The target is Cys-tRNA(Pro)/Cys-tRNA(Cys) deacylase from Alphaproteobacteria. Its binding site spans strands, loops and helices, mixing lysines and arginines with nonpolar side chains.

Target sequence: MDFPERATMSETIETPTTQFLTAHGVAFTLHDYDYVSDPGKIGLHAAAGIGIDQNKVFKTLMVEIDKKQIVCVAIPVHKKMDLKKVAALFGGRNARMLGAEKAEALTGFKVGGISPFGARTQVPVVLDESVLKLDTLYINGGGRGLVVALKPVDAIQCVNARTADVTVPDA

The starting design is an 84-residue minibinder: MKILEELRKESDKFYDVEDIVKEMKKRGYSKEEILKNFEEFVEEAKENPDLQEKADEFQAIIFNYIDNYGYDGFIKAIKKILEQ

All structures and binding effects here are computed predictions, not experimental findings. Each trial alters the parent sequence, meaning the best binder so far.

## Trial 1: Glu57Ser

The model suggests that Glu57Ser lowers affinity for the target. Glu57, in the binder's fourth helix, lies against target Arg96, Gly99 and Lys102 and hydrogen-bonds to the Gly99 backbone. The variant cannot be placed reliably, but serine probably lacks the reach and charge that suit this basic patch.

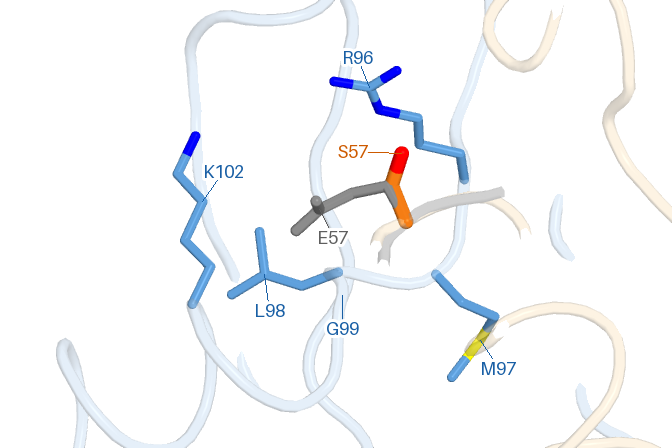
Glu57Ser, with the old side chain gray, the new one orange, and target residues including Arg96, Gly99 and Lys102 blue. The close-ups each come from a single predicted structure, whose polar contacts are dashed; the text goes by what most predictions agree on, which may be fewer bonds.

## Trial 2: Glu53Val

The Glu53Val variant is predicted to perform on par with the parent sequence, which stays. This loop position gives up a salt bridge to target Arg144, and valine only grazes target Ala100, Glu104 and Arg144. The bridge seems to contribute little, as is common for charge pairs exposed to water.

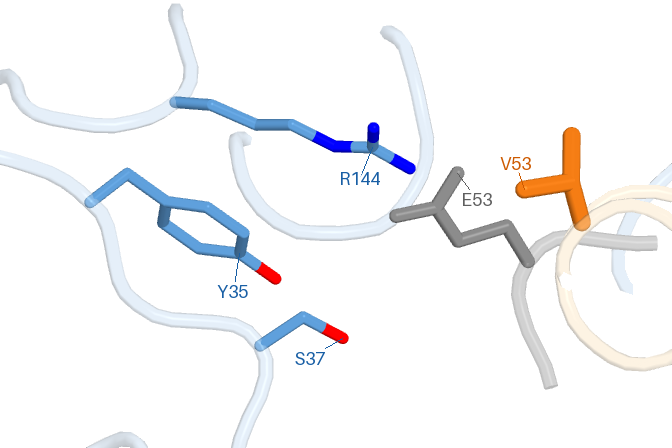
Glu53Val beside target Tyr35, Ser37 and Arg144.

## Trial 3: Tyr15Met

In this model, Tyr15Met appears to leave the binder worse at binding. Tyr15 extends from a loop to rest on target strand residues Asn94, Ala95 and Arg96. Methionine's placement is uncertain, but a flexible chain may cover this stretch less well than a flat ring.

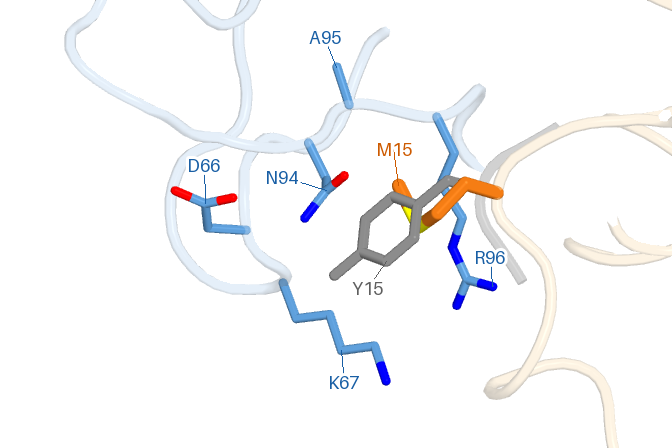
Tyr15Met beside target Asn94, Ala95 and Arg96.

## Trial 4: Glu53Arg

In simulations, the Glu53Arg variant binds about as favorably as the parent sequence, and it is not kept. The salt bridge gives way to packing against target Arg144, with like charges close together. Tolerance of a reversed charge again suggests that the bridge matters little.

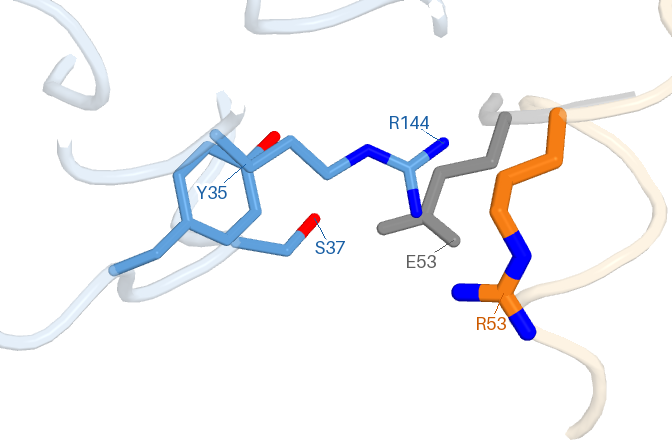
Glu53Arg near target Tyr35, Ser37 and Arg144.

## Trial 5: Phe14Gln

Phe14Gln yields a binder predicted to grip the target far less firmly. Loop residue Phe14 hydrogen-bonds to target Arg96 through its backbone, which glutamine could also do, so that contact does not explain the loss. The variant has no dependable binding geometry; perhaps the ring normally holds the loop in shape.

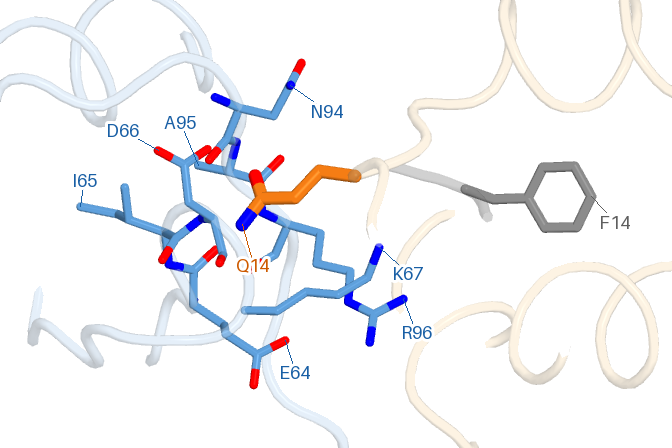
Phe14Gln overlaid on the parent's pose, near target Lys67 and Arg96.

## Trial 6: Tyr15His

The model suggests that Tyr15His leaves affinity much lower than before. Tyrosine's packing on target Asn94, Ala95 and Arg96 gives way to an uncertain arrangement. Histidine is aromatic but smaller and more polar, so a ring alone is apparently not enough.

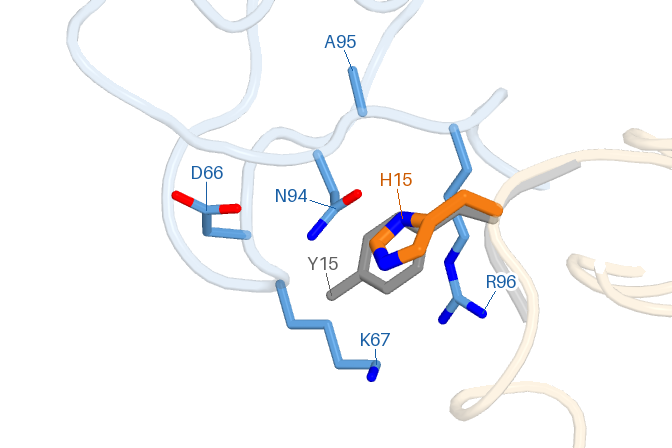
Tyr15His overlaid on the parent's pose, beside target Asn94, Ala95 and Arg96.

## Trial 7: Ala55Lys

The Ala55Lys variant is predicted to perform far worse than the parent sequence. Ala55, in a binder loop, shares a backbone-to-backbone hydrogen bond with target Ala100. Such bonds draw the chains close, and a long, charged lysine may not fit, although the variant's structure is too uncertain to confirm this.

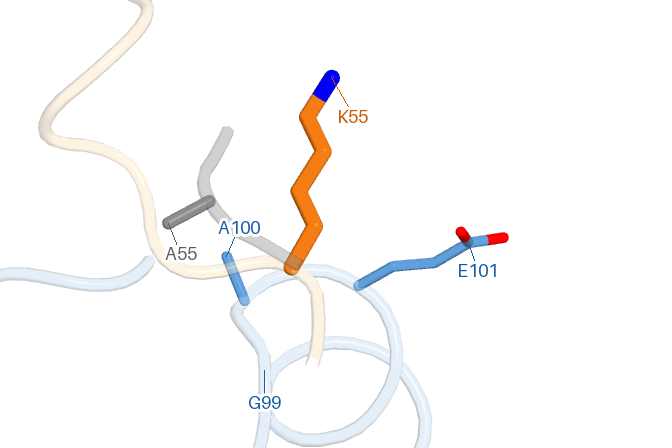
Ala55Lys overlaid on the parent's pose, beside target Gly99, Ala100 and Glu101.

## Trial 8: Asp12Ser, Ala55Asp and Asn68Val

In this model, Asp12Ser, Ala55Asp and Asn68Val together leave the binder much worse at binding. In the parent, first-helix Asp12 contacts target Lys67 and forms a salt bridge with target Arg96. Ala55 bonds to target Ala100, and fourth-helix Asn68 leans on target Lys80. No clear binding mode emerges for the variant, and no single substitution can be blamed.

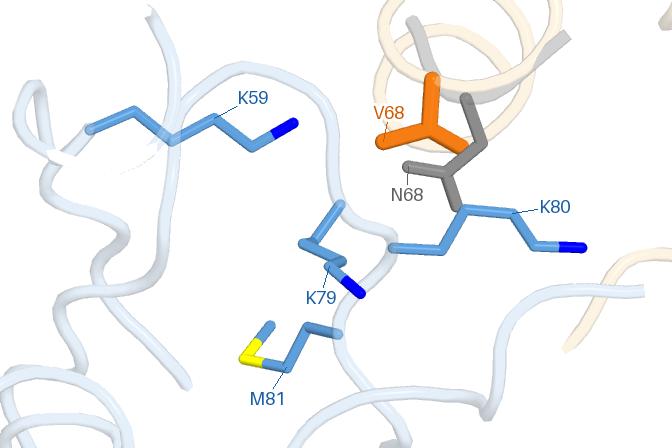
Asn68Val overlaid on the parent's pose, near target Lys80 and Met81.

## Trial 9: Asp12Gln, Tyr15Arg and Asn68Gln

In simulations, the variant with Asp12Gln, Tyr15Arg and Asn68Gln binds far less favorably. It removes an acid and a ring that both meet target Arg96, and lengthens the side chain beside target Lys80. Extra positive charge near a basic surface is a plausible cause, but the new contacts are unresolved and the three effects cannot be separated.

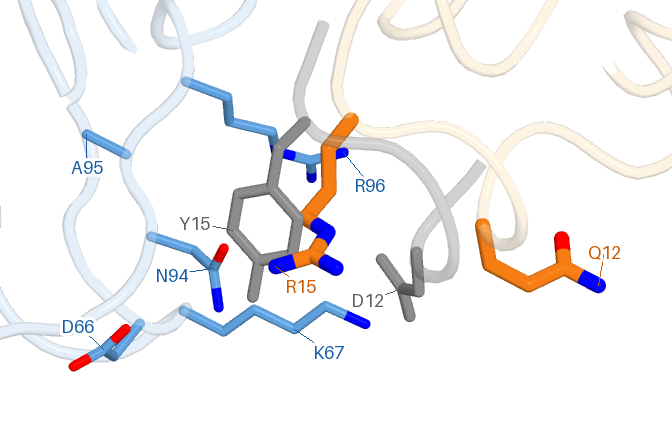
Tyr15Arg and Asp12Gln near target Lys67, Asn94 and Arg96.

## Trial 10: Gln52Tyr

Gln52Tyr yields a binder expected to grip the target more firmly. Glutamine at this loop position packs only against target Pro39, whereas tyrosine also reaches Ile42 and Val111. Its ring probably shields these nonpolar groups from water. Elsewhere, binder Phe63 meets target Pro39, and binder Asp67 gains a salt bridge to target Lys59. This variant becomes the parent sequence.

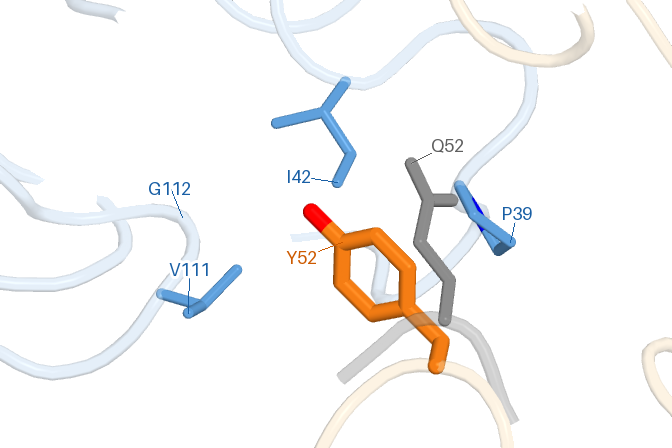
Gln52Tyr with target Pro39, Ile42 and Val111.

## Trial 11: Tyr15Trp

The model suggests that Tyr15Trp raises affinity, and it is carried forward. Tryptophan keeps the contacts with target Asn94, Ala95 and Arg96, and trades tyrosine's hydrogen bond to target Lys67 for packing on Asp66 and Lys67. Taken with the methionine and histidine results, this points to a preference for a broad aromatic face. Other contacts shift too: binder Asp12 gains a salt bridge to target Lys67, while binder Asp67 loses its bridge and Tyr52 leaves target Val111.

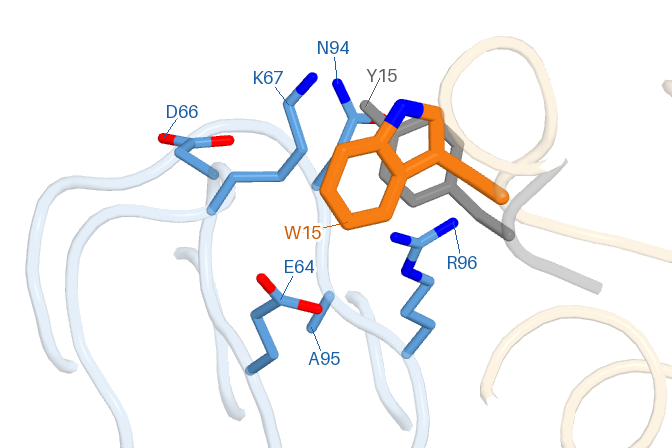
Tyr15Trp with target Asp66, Lys67, Asn94, Ala95 and Arg96.

## Trial 12: Ala60Ser

The Ala60Ser variant is predicted to perform worse than the parent sequence. Ala60, in the fourth helix, just brushes target Met97 and Leu98, and serine adds only a faint contact with Gly99. These contacts explain little, though a hydroxyl may be costly in nonpolar surroundings.

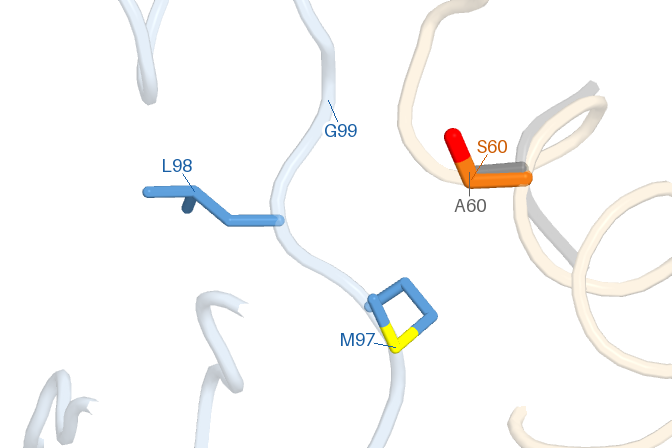
Ala60Ser near target Met97, Leu98 and Gly99.

## Trial 13: Ala60Gly

In this model, Ala60Gly appears to leave binding essentially unchanged, so alanine stays. Glycine retains a light contact with target Met97 and loses the one with Leu98. The methyl group seems dispensable, which suggests that serine's penalty comes from its added hydroxyl.

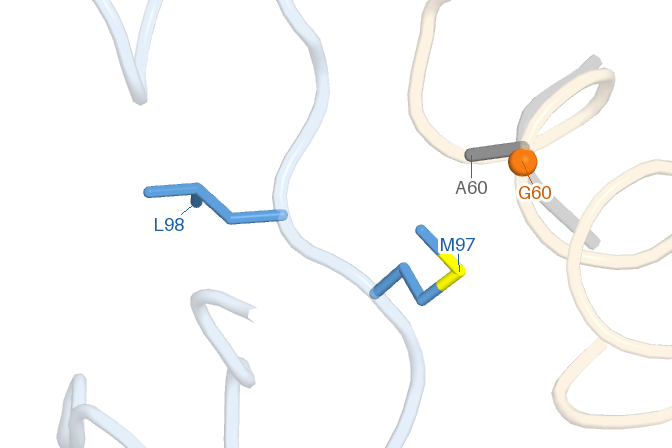
Ala60Gly near target Met97 and Leu98.

## Trial 14: Asn64Phe

In simulations, the Asn64Phe variant binds far more favorably and becomes the parent sequence. From the fourth helix, asparagine packs only on target Met97, while phenylalanine engages Leu61, Met81, Leu83 and Met97. A polar amide is a poor match for this hydrophobic cluster, and burying a ring there likely explains the gain.

Nearby, binder Asn68 gains a hydrogen bond to the target Met81 backbone. Binder Tyr52 regains target Val111 and Ala60 settles against target Met97, although Glu57 loses its packing on target Arg96 and Gly99.

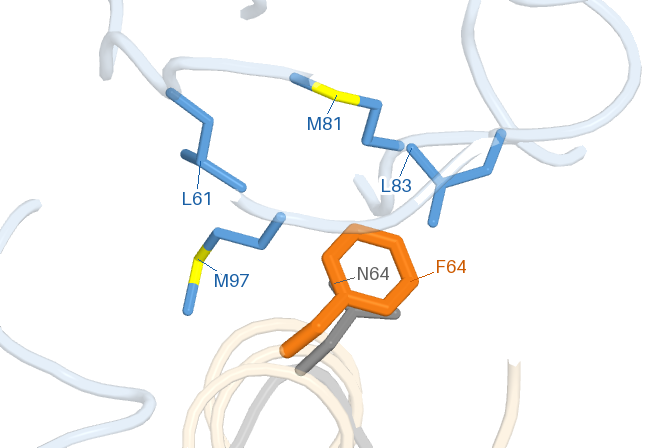
Asn64Phe with target Leu61, Met81, Leu83 and Met97.

## Trial 15: Ser11Ala, Phe63Met and Asn68Gln

Ser11Ala, Phe63Met and Asn68Gln yield a binder predicted to grip more firmly, and all three are kept. Ala11, in the first helix, preserves serine's backbone hydrogen bond to target Arg96. Met63, in the fourth, takes over the packing on target Pro39. Gln68 keeps asparagine's contacts with target Lys80 and the Met81 backbone, and adds packing on Met81.

Meanwhile, binder Tyr52 exchanges target Pro39 for Met97, and binder Glu53 trades its salt bridge for contacts with target Tyr35. No substitution can be credited alone. Asn68Gln also appears in trial 9, a reminder that a combination's outcome says little about each member.

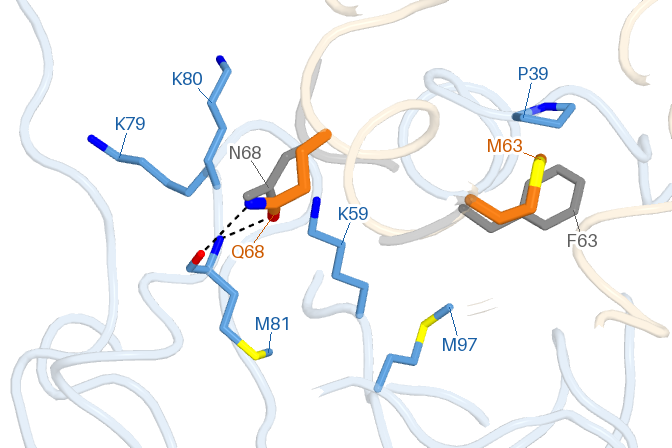
Asn68Gln and Phe63Met with target Pro39, Lys80 and Met81.

## Trial 16: Tyr71Ser

The model suggests that Tyr71Ser leaves affinity about where it was, and the parent sequence stands. Tyr71, in the fifth helix, by now only skims target Pro39, and serine makes no lasting contact. A ring this peripheral seems to add little.

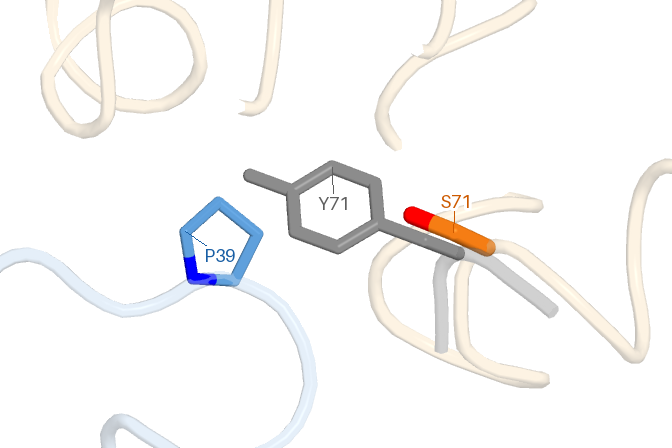
Tyr71Ser near target Pro39.

## The resulting design

The best design comes from trial 15 and carries Ser11Ala, Tyr15Trp, Gln52Tyr, Phe63Met, Asn64Phe and Asn68Gln. It is predicted to bind far better than the starting design, with a confidently modelled interface.

Final sequence: MKILEELRKEADKFWDVEDIVKEMKKRGYSKEEILKNFEEFVEEAKENPDLYEKADEFQAIIMFYIDQYGYDGFIKAIKKILEQ

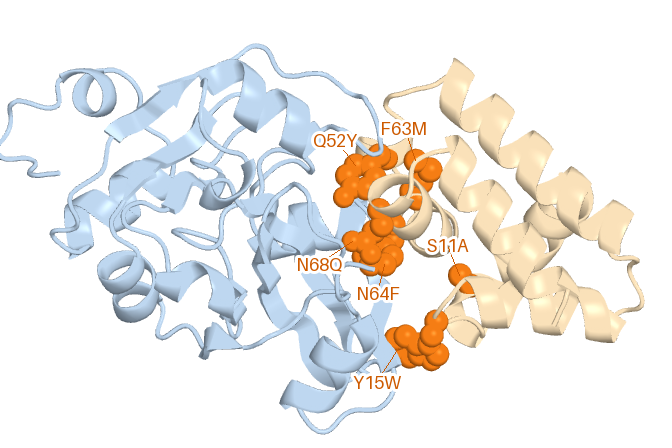
The final complex, with the target pale blue, the binder pale orange and side chains that differ from the start as orange spheres.

## What this target wants

The predictions favor large aromatic side chains at three binder positions: phenylalanine at 64 against target Leu61, Met81, Leu83 and Met97; tryptophan at 15 across target Asp66, Lys67 and Asn94 to Arg96; and tyrosine at 52 against target Ile42, Met97 and Val111.

They also favor keeping binder Phe14, the small Ala55 and the acidic Glu57, which hydrogen-bond along the target stretch from Arg96 to Ala100. Binder Asp12 complements target Lys67 and Arg96, and binder Gln68 bonds to target Met81, though neither is tested alone. Positions 53 and 71 tolerate the substitutions tried.

The modelled results argue against smaller or nonaromatic residues at 15, glutamine at 14, lysine at 55, and serine at 57 or 60.